The target was a PIN domain-containing protein from Pseudomonadota. Its binding site ran across several helices and their adjoining loops, with a hydrophobic patch bordered by acidic side chains, and the binder was a nanobody. Every structure and binding effect described here was computed, and none was measured.

Target sequence: MKAVDTNIIVRYVTQDDPSQSPIAEHFLLTNECFISDTVLLETAWVLRSSYRMRRKDLAATLRDILRLPSVCVADRDLVEWAIHRFEAGADFADMMHILGGRDTDGFVSFETNLAGLAGSSSPIPVETLA

Starting nanobody: QLQLQESGPGLVKPSETLSLTCTVSGGSVSTIFYRWSWIRQPPGKGLEWIGHINLFFITKYNPSLENRVTISVDTSKNQFSLKLSSVTAADTAVYYCARTYGTSRNPLLFDYRGQGTLVTVSS

In silico complex, binder last:
Amino acid sequence: MKAVDTNIIVRYVTQDDPSQSPIAEHFLLTNECFISDTVLLETAWVLRSSYRMRRKDLAATLRDILRLPSVCVADRDLVEWAIHRFEAGADFADMMHILGGRDTDGFVSFETNLAGLAGSSSPIPVETLA
Amino acid sequence: QLQLQESGPGLVKPSETLSLTCTVSGGSVSTIFYRWSWIRQPPGKGLEWIGHINLFFITKYNPSLENRVTISVDTSKNQFSLKLSSVTAADTAVYYCARTYGTSRNPLLFDYRGQGTLVTVSS
């Protein structure tokens, strides 16, 4: 199993580079690949900012990446929770930060709406600091 | 079950633009695993690949047609479309929309195809 950087994923899913996209595709289809939380977050940012993706299309793309048989992530259920909340309107980075704190007593923020955006299935309590 | 349906005028005048839409039902165009393709078959000839588009708006066209072809995708309507400009009688064909594999190097290899629509270029 090998960890892959953001551009390996982006070249594969977009097929936008006639040289690198076939190489990335072959690697991802023939090797066990690990995608870290930070690489997944960067991938989402790149796809949204560089390819002008609608929220629903980006959520569908992230789900498709997780469905690749060669892809592993640290906690699939929590990543799927983050994608679901993102599709429903939450910021993806915020959801990924909350899941990054999954082994703690809670996630603290000044953002008053964050607890509602994380929802009742949040892995940890979300507390607004006042 | 996934279904593809071509729609558009069956008769186009020479020098005008042929315009077709493919409506996808029973599945979504928002997938990384497939490309959304246009293919045609002129009378008495084999299949000719026109081009394809993916979710990220990345297109690839048959080099013989690329100066006249535009393919687009609208994920909110679950549709993709073809425009072929400056048509002549040589563009008379049955036009098909198809879902082709994103990993395939064969541009005619599909798993779902529409029924096809005849477009005649005539005065």
């Amino acid at each position: 199993m090998k960890a892959v950087d953001t551009n390996i994923i982006v070249r594969y899913v977009t097929q936008d580079d006639p040289s690198q996209s076939p190489i990335a595709e072959h690697f991802l289809l023939t090797n066990e690949c690990f995608i870290s939380d930070t690489v997944l977050l960067e991938t989402a940012w790149v796809l949204r900012s560089s390819y002008r993706m609608r929220r629903k299309d980006l959520a569908a793309t992230l789900r498709d990446i997780l469905r690749l048989p060669s892809v592993c992530v640290a906690d699939r259920d929590l990543v799927e929770w983050a994608i679901h909340r993102f599709e429903a309107g939450a910021d993806f980075a915020d959801m990924m930060h909350i899941l990054g704190g999954r082994d703690t007593d809670g996630f603290v923020s000044f953002e008053t709406n964050l607890a509602g955006l994380a929802g009742s299935s949040s892995p940890i309590p979300v507390e607004t600091l006042a | 079950q996934l279904q593809l349906q071509e729609s558009g005028p069956g008769l186009v005048k020479p020098s005008e633009t042929l315009s077709l839409t493919c409506t996808v039902s029973g599945g979504s165009v928002s997938t990384i695993f497939y490309r959304w393709s246009w293919i045609r078959q002129p009378p008495g000839k084999g299949l000719e690949w026109i081009g394809h588009i993916n979710l990220f708006f990345i297109t690839k066209y048959n080099p013989s047609l690329e100066n006249r072809v535009t393919i687009s995708v609208d994920t909110s309507k679950n549709q993709f479309s073809l425009k072929l400009s400056s048509v002549t009688a040589a563009d008379t064909a049955v036009y098909y929309c198809a879902r082709t594999y994103g990993t395939s190097r064969n541009p005619l290899l599909f798993d779902y195809r529409g029924q096809g629509t005849l477009v005649t270029v005539s005065s």

Numbering is sequential along each chain and follows no antibody scheme. In the starting model, CDR1 lay against target Val13, Asp57, Thr61, Asp64 and Leu68. CDR2 covered the area around target Thr14, Tyr51 and Met53, while CDR3 reached target Glu25. Each candidate was made by mutating the working design, meaning the best nanobody so far, and was compared with it.

## Candidate 1: positions 31, 33 and 103

This candidate had serine in place of Thr31, isoleucine in place of Phe33 and leucine in place of Thr103. On the target, Thr31 had hydrogen-bonded to Asp64, Phe33 had rested against Asp64 and Leu68, and Thr103 had met Glu25. The calculation strongly disfavored the combination, and no reliable binding pose emerged. Losing the flat ring at 33 may have mattered, but the three effects could not be separated.

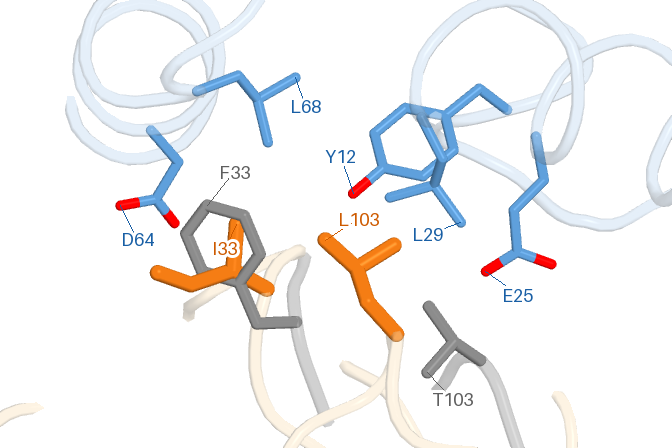
Isoleucine in place of Phe33 and leucine in place of Thr103, with old side chains gray, new ones orange, and target residues including Glu25, Asp64 and Leu68 blue. In every panel, a dashed line is a polar contact in that particular model; only those that persist from model to model count as bonds in the text.

## Candidate 2: position 105

Leucine went in place of Arg105, a CDR3 residue with no consistent target contact. The mutation was heavily disfavored, leaving the nanobody's placement uncertain. The contacts did not explain this, although an effect on the loop's shape was possible.

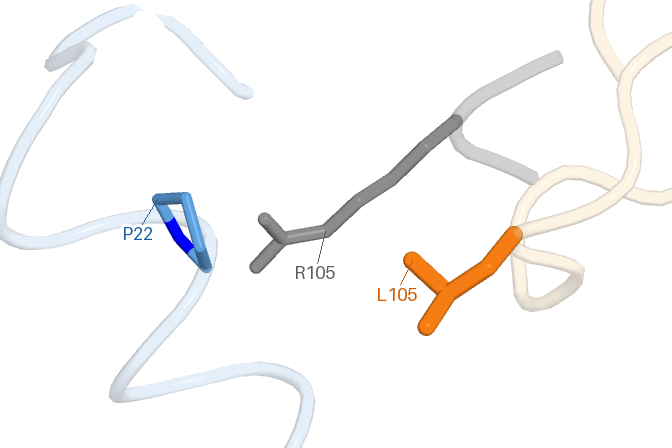
Leucine in place of Arg105, shown with target Pro22.

## Candidate 3: positions 30, 33 and 56

The mutations were tyrosine in place of Ser30, lysine in place of Phe33 and histidine in place of Phe56. Ser30 had hydrogen-bonded to target Asp57, and Phe33 had covered target Asp64 and Leu68. Phe56 had nestled among target Val13, Thr14, Leu47, Tyr51, Met53 and Thr61.

This set was strongly disfavored and gave no dependable complex. Making two hydrophobic contact residues more polar was a plausible cause, as was the added bulk at 30.

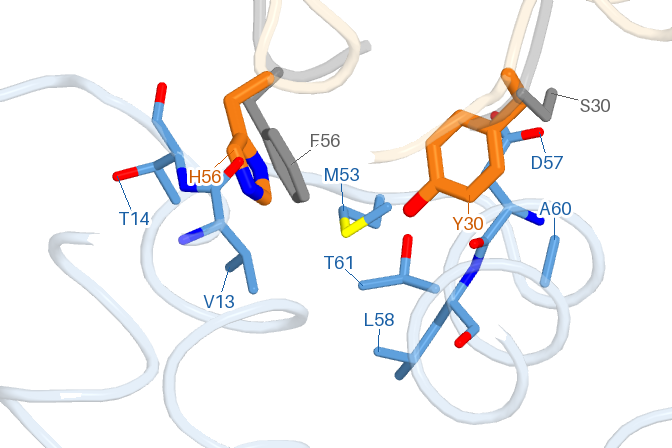
Histidine in place of Phe56 and tyrosine in place of Ser30, overlaid on the earlier pose near target Val13, Met53 and Asp57.

## Candidate 4: positions 30, 31 and 56

Here arginine stood in place of Ser30, histidine in place of Thr31 and tryptophan in place of Phe56. The two hydroxyl residues had bonded to target Asp57 and Asp64, respectively, and Phe56 had occupied the patch around target Val13 and Met53. The calculation disfavored this candidate by a wide margin and could not place it with confidence. All three side chains grew, which suggested crowding without showing where.

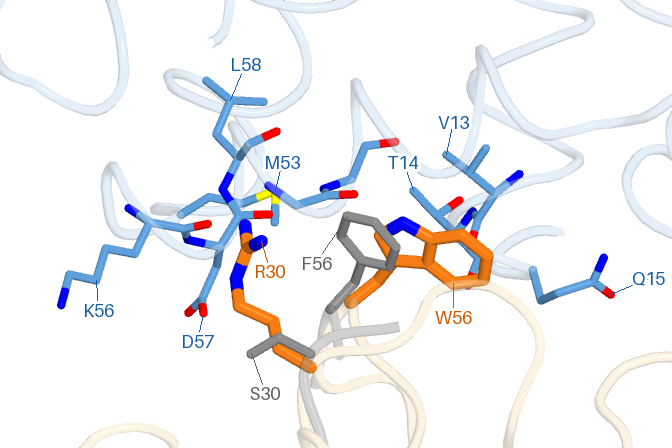
Tryptophan in place of Phe56 and arginine in place of Ser30, superimposed on the earlier pose with target Val13, Met53 and Asp57.

## Candidate 5: position 55

Serine was put in place of Leu55, which had leaned against target Met53 and Asp57. This single mutation was strongly disfavored, and no trustworthy pose remained. Serine is much smaller and more polar, so it may have removed packing that supported either the interface or the CDR2 turn itself.

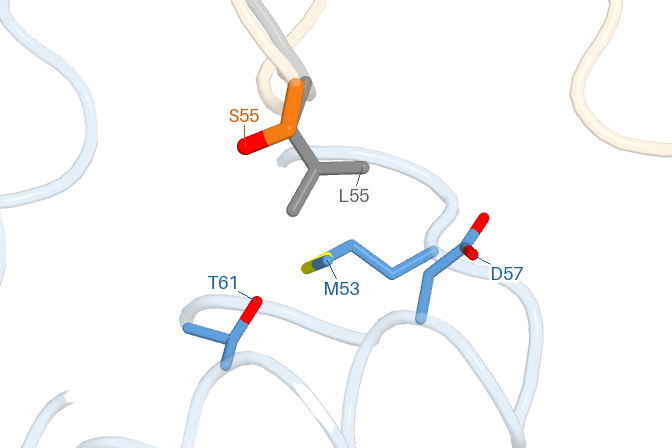
Serine in place of Leu55, laid over the earlier pose beside target Met53, Asp57 and Thr61.

## Candidate 6: position 33

Histidine in place of Phe33 changed the ring that had lain against target Asp64 and Leu68. The calculation sharply disfavored it, and the new contacts could not be assigned. Histidine is aromatic but smaller and more polar, so a ring alone was apparently not enough beside the target's leucine.

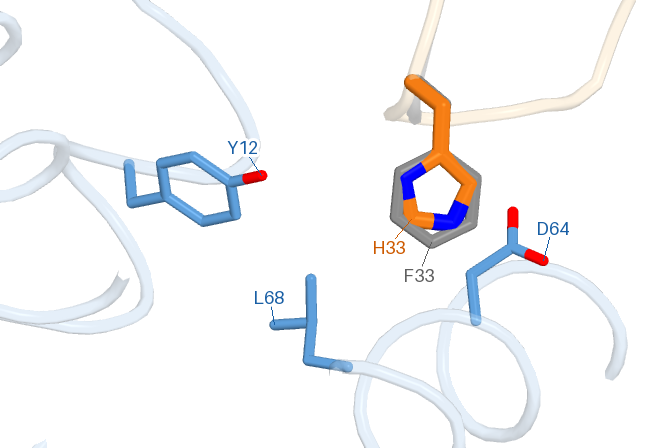
Histidine in place of Phe33, with target Tyr12, Asp64 and Leu68.

## Candidate 7: position 33

Methionine in place of Phe33 altered the same contact with target Asp64 and Leu68. It was heavily disfavored, with no well-defined binding arrangement. Methionine is hydrophobic but flexible and has no flat face. Together with the histidine result, this suggested that the position needed both phenylalanine's shape and its nonpolar character.

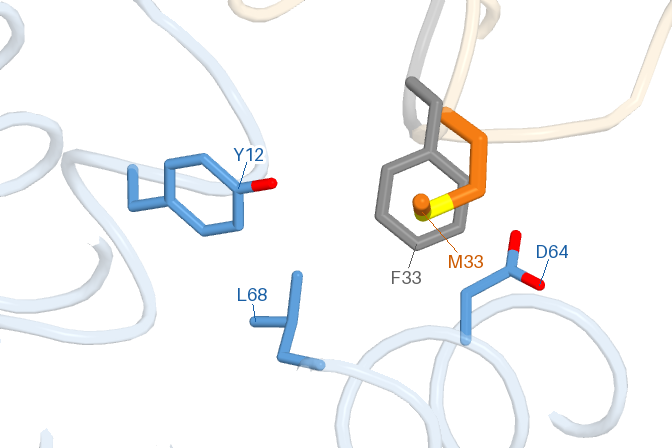
Methionine in place of Phe33, beside target Tyr12, Asp64 and Leu68.

## Candidate 8: positions 32, 54 and 57

This candidate carried arginine in place of Ile32, tryptophan in place of Asn54 and leucine in place of Phe57. Ile32 had fitted against target Val13, Thr61 and Asp64, with a backbone hydrogen bond to the last. Asn54 had bonded to the backbone of target Thr14, and Phe57 had only grazed target Tyr51.

The trio was strongly disfavored and yielded no credible pose. A buried charge at 32 or a bulky ring at 54 could each have disrupted the fit, though neither was isolated.

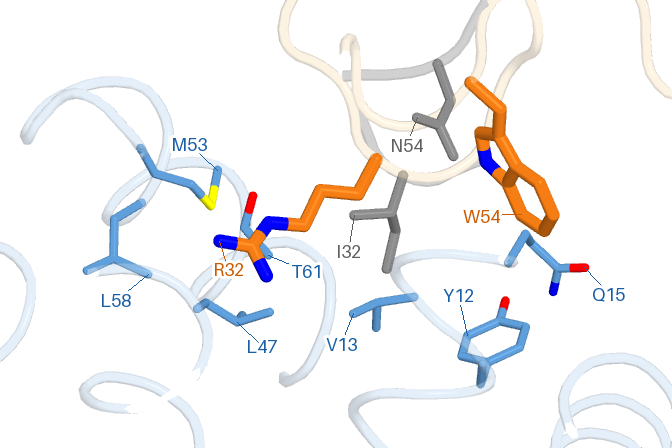
Arginine in place of Ile32 and tryptophan in place of Asn54, overlaid on the earlier pose near target Val13, Gln15 and Thr61.

## Candidate 9: position 56

Arginine went in place of Phe56, the ring surrounded by target Val13, Thr14, Leu47, Tyr51, Met53 and Thr61. The calculation disfavored it severely and produced no reliable complex. Burying a charge is costly without an opposite charge nearby, and this largely nonpolar pocket probably offered arginine little compensation.

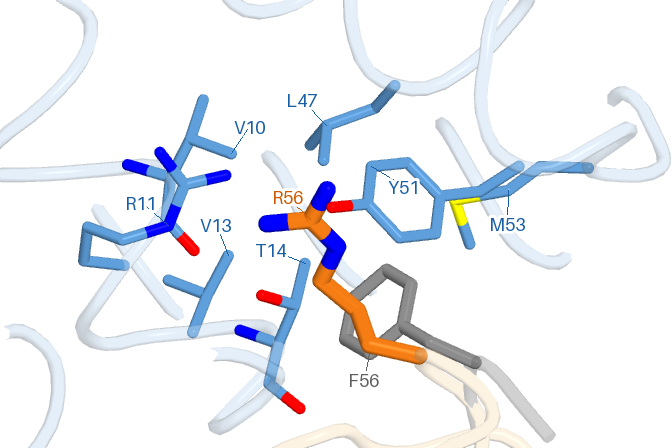
Arginine in place of Phe56, superimposed on the earlier pose among target Val13, Thr14, Leu47, Tyr51 and Met53.

## Candidate 10: position 57

Glycine in place of Phe57 removed a side chain that had only brushed target Tyr51. The calculation favored the mutation, and it entered the working design.

Gly57 made no persistent target contact. Elsewhere, Thr31 lost its hydrogen bond to target Asp64, and Leu55 lost its packing against target Met53 and Asp57, so the contacts did not explain the gain. Glycine allows backbone angles that strain other residues and may have relaxed the CDR2 turn.

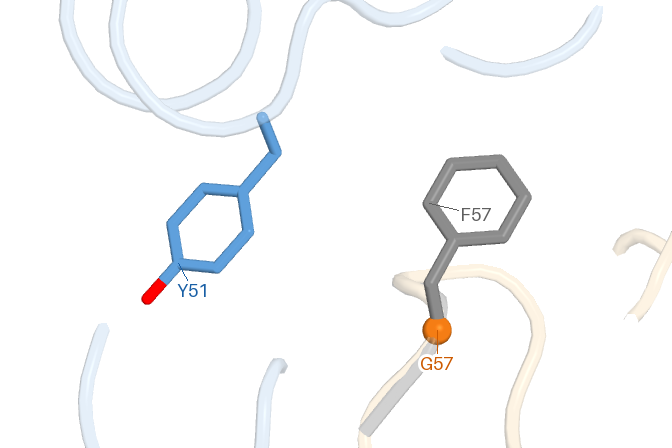
Glycine in place of Phe57, shown with target Tyr51.

## Candidate 11: position 32

With Gly57 carried forward, alanine was put in place of Ile32, which had contacted target Val13, Thr61 and Asp64. This was strongly disfavored, and the pose became uncertain. Alanine could in principle keep the backbone hydrogen bond to target Asp64, so the likelier loss was the branched side chain's hydrophobic packing.

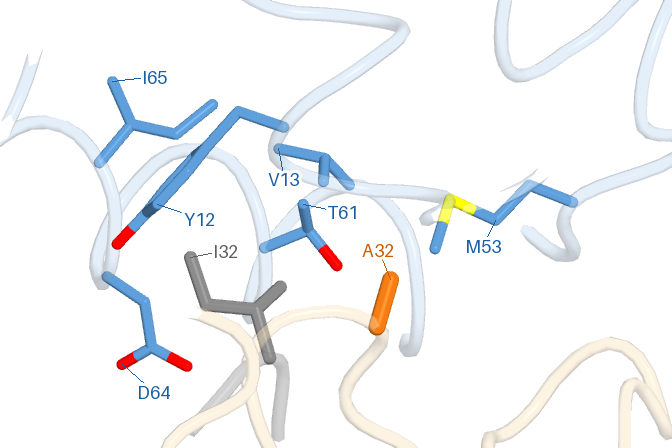
Alanine in place of Ile32, among target residues including Val13, Thr61, Asp64 and Ile65.

## Candidate 12: position 54

Aspartate in place of Asn54 changed the residue that had hydrogen-bonded to the backbone of target Thr14. The calculation heavily disfavored it and gave no dependable pose. The two side chains are nearly the same size, but asparagine can donate a hydrogen bond to a backbone carbonyl and charged aspartate cannot. Losing that donor, or adding negative charge near an acidic surface, probably accounted for the result.

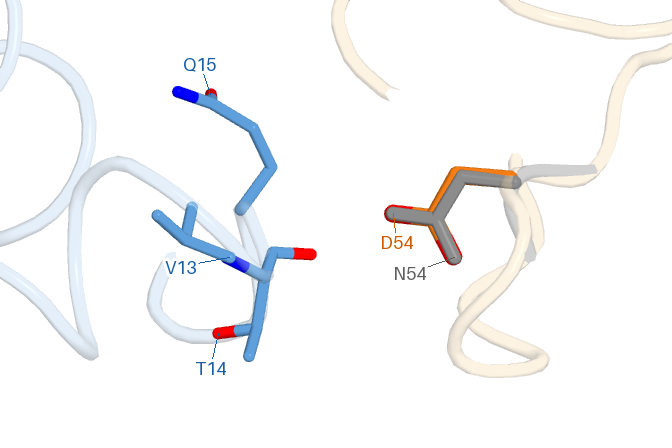
Aspartate in place of Asn54, laid over the earlier pose with target Val13, Thr14 and Gln15.

## Candidate 13: positions 32, 33 and 35

CDR1 received proline in place of Ile32, glutamate in place of Phe33 and proline in place of Arg35. Between them, Ile32 and Phe33 had covered target Val13, Thr61, Asp64 and Leu68, while Arg35 only skimmed target Gln15 at this stage.

The candidate was disfavored by a large margin, with no convincing placement on the target. Proline lacks a backbone NH and restricts the chain, and glutamate could repel target Asp64, so any of the three might have contributed.

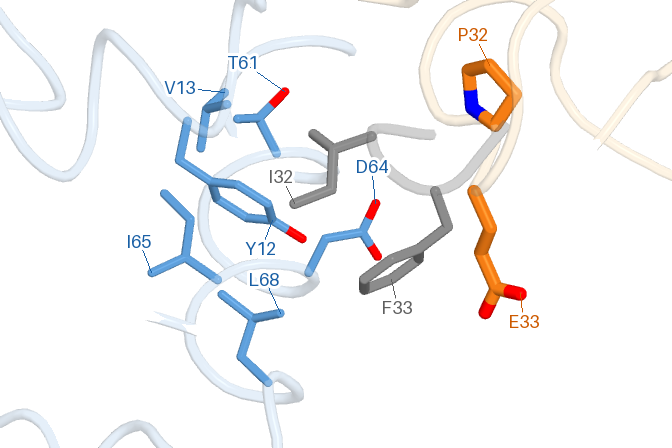
Proline in place of Ile32 and glutamate in place of Phe33, overlaid on the earlier pose near target Val13, Asp64 and Leu68.

## Candidate 14: position 31

Serine went in place of Thr31, which by now made only glancing contact with target Asp64. This mutation was favored by the calculation and joined Gly57 in the working design.

Ser31 touched that aspartate just as lightly, leaving no clear explanation at this position, though dropping a methyl group may have eased the loop's fit. The result also suggested that the other mutations had caused the trouble in candidate 1, with the caveat that Phe57 was still present there.

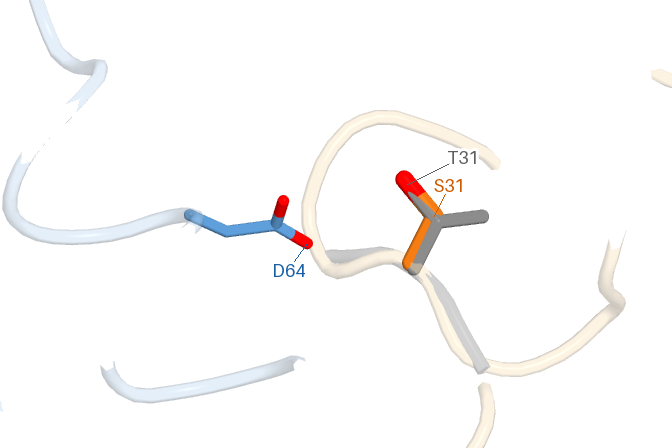
Serine in place of Thr31, next to target Asp64.

## Candidate 15: position 33

Aspartate was put in place of Phe33, which still rested on target Asp64 and Leu68. The calculation strongly disfavored it, and no reliable pose was obtained. As with histidine and methionine, losing the phenyl ring was the likely problem, perhaps compounded here by repulsion between two carboxylates.

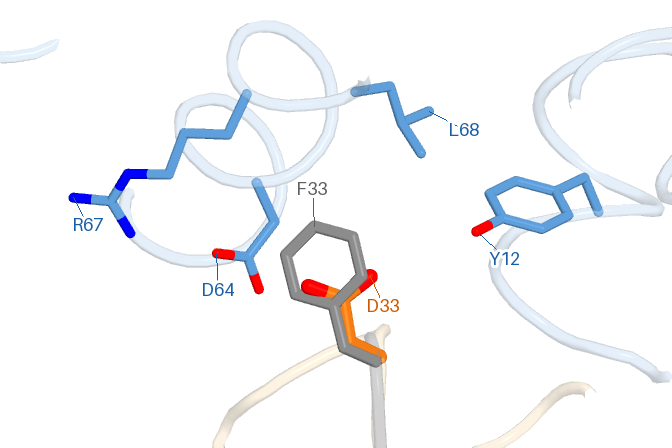
Aspartate in place of Phe33, superimposed on the earlier pose with target Tyr12, Asp64, Arg67 and Leu68.

## Candidate 16: position 58

Serine in place of Ile58 shortened a CDR2 side chain that had lain against target Asp16. It was disfavored, though less severely than the mutations at 33. Ser58 formed a hydrogen bond to the backbone of target Gln15, which apparently did not repay the lost packing. An interface hydrogen bond often gains little because both partners must first give up bonds to water.

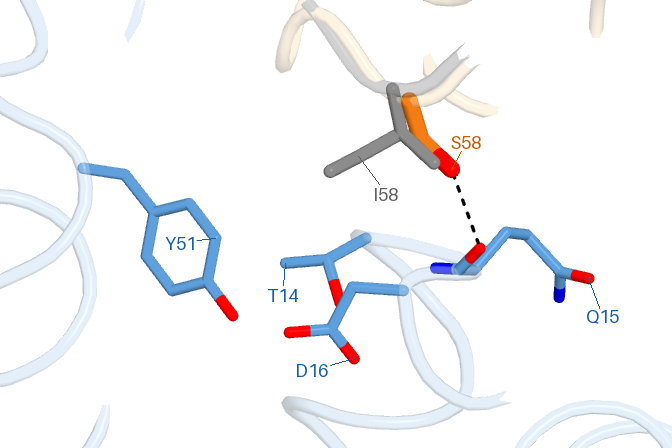
Serine in place of Ile58, with target Thr14, Gln15, Asp16 and Tyr51.

## Candidate 17: positions 31, 58 and 100

This candidate combined threonine in place of Ser31, serine in place of Ile58 and arginine in place of Thr100. Ser31 had grazed target Asp64, Ile58 had contacted target Asp16, and Thr100 had lacked a regular partner on the target. The calculation disfavored the set.

Thr31 hydrogen-bonded to target Asp64 and Ser58 to the backbone of target Gln15, while Arg100 made no lasting contact. Binder Ser30 gained packing against target Asp57, but Arg35 lost the hydrogen bond to target Gln15 that it had in the working design. The residues introduced at 31 and 58 had each fared worse in single comparisons and probably contributed, whereas the effect of Arg100 remained unknown.

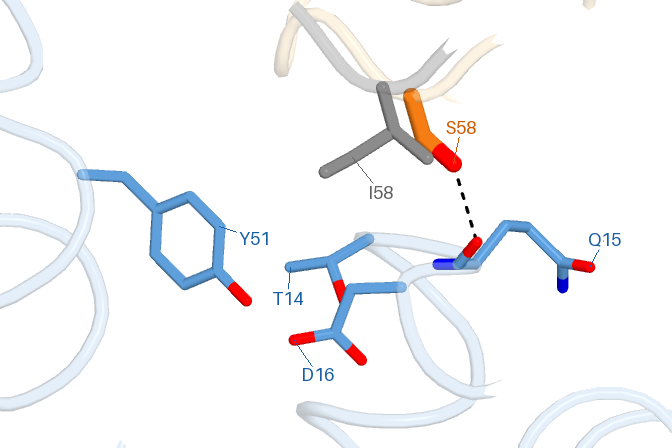
Serine in place of Ile58 within the triple mutant, beside target Thr14, Gln15, Asp16 and Tyr51.

## Candidate 18: positions 101, 102 and 103

CDR3 received glutamate in place of Tyr101, alanine in place of Gly102 and methionine in place of Thr103. Tyr101 had made no stable target contact, Gly102 had brushed target Glu25, and Thr103 had lightly touched target Glu25 and Leu29. Favored by the calculation, this candidate became the working design.

Met103 settled against target Tyr12 and Glu25. Neither Glu101 nor Ala102 held a steady contact, and Arg35 lost its hydrogen bond to target Gln15. Methionine's longer reach to the target's aromatic ring was a plausible benefit, but the credit belonged to the three mutations together.

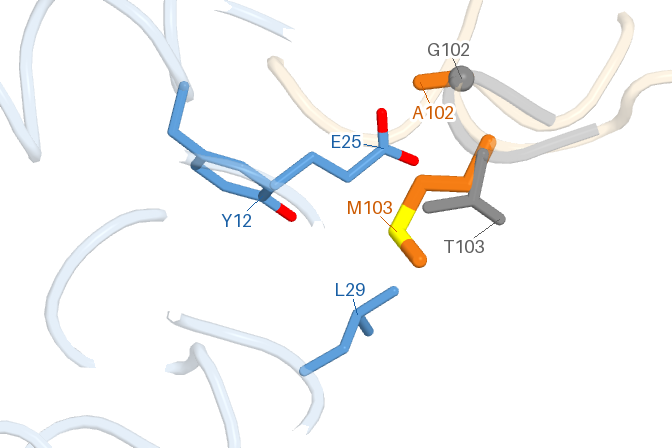
Methionine in place of Thr103 and alanine in place of Gly102, with target Tyr12, Glu25 and Leu29.

## The resulting design and the target's preferences

Candidate 18 was the best overall. The calculation strongly favored it over the start, and its interface was predicted with confidence. It carried the new residues Ser31, Gly57, Glu101, Ala102 and Met103.

Final nanobody: QLQLQESGPGLVKPSETLSLTCTVSGGSVSSIFYRWSWIRQPPGKGLEWIGHINLFGITKYNPSLENRVTISVDTSKNQFSLKLSSVTAADTAVYYCARTEAMSRNPLLFDYRGQGTLVTVSS

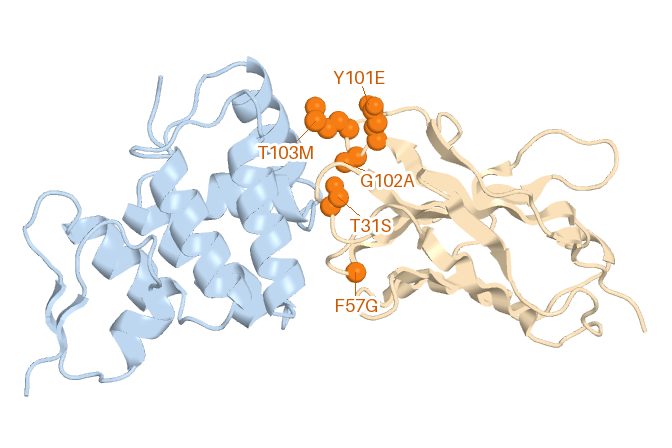
The whole final complex, with the target pale blue, the nanobody pale orange and the side chains that differ from the start as orange spheres.

The predictions favored a closely fitted hydrophobic core on the binder. Branched Ile32 sat against target Val13, Thr61, Asp64 and Ile65, the ring of Phe33 against target Asp64 and Leu68, and that of Phe56 among target Val13, Thr14, Tyr51, Met53 and Thr61.

Neutral hydrogen-bonding groups surrounded this core. The amide of Asn54 met the backbone of target Thr14, Ser30 met target Asp57, and the Ile32 backbone met target Asp64. In the framework, Thr75 bonded to target Arg54 and Asp57, and Ser76 lay against that arginine, although neither position was varied.

Toward the edges, the predictions preferred serine to threonine at 31, glycine to phenylalanine at 57 and isoleucine to serine at 58. They also favored the CDR3 combination that brought Met103 to target Tyr12.

They argued against shrinking Ile32, giving up the phenyl ring at 33, or introducing aspartate at 54 or arginine at 56. Serine at 55 and leucine at 105 were also strongly disfavored, even though neither position held a steady target contact in the final model. On this surface, the predictions favored preserving the fitted nonpolar side chains over exchanging them for extra hydrogen bonds or charges.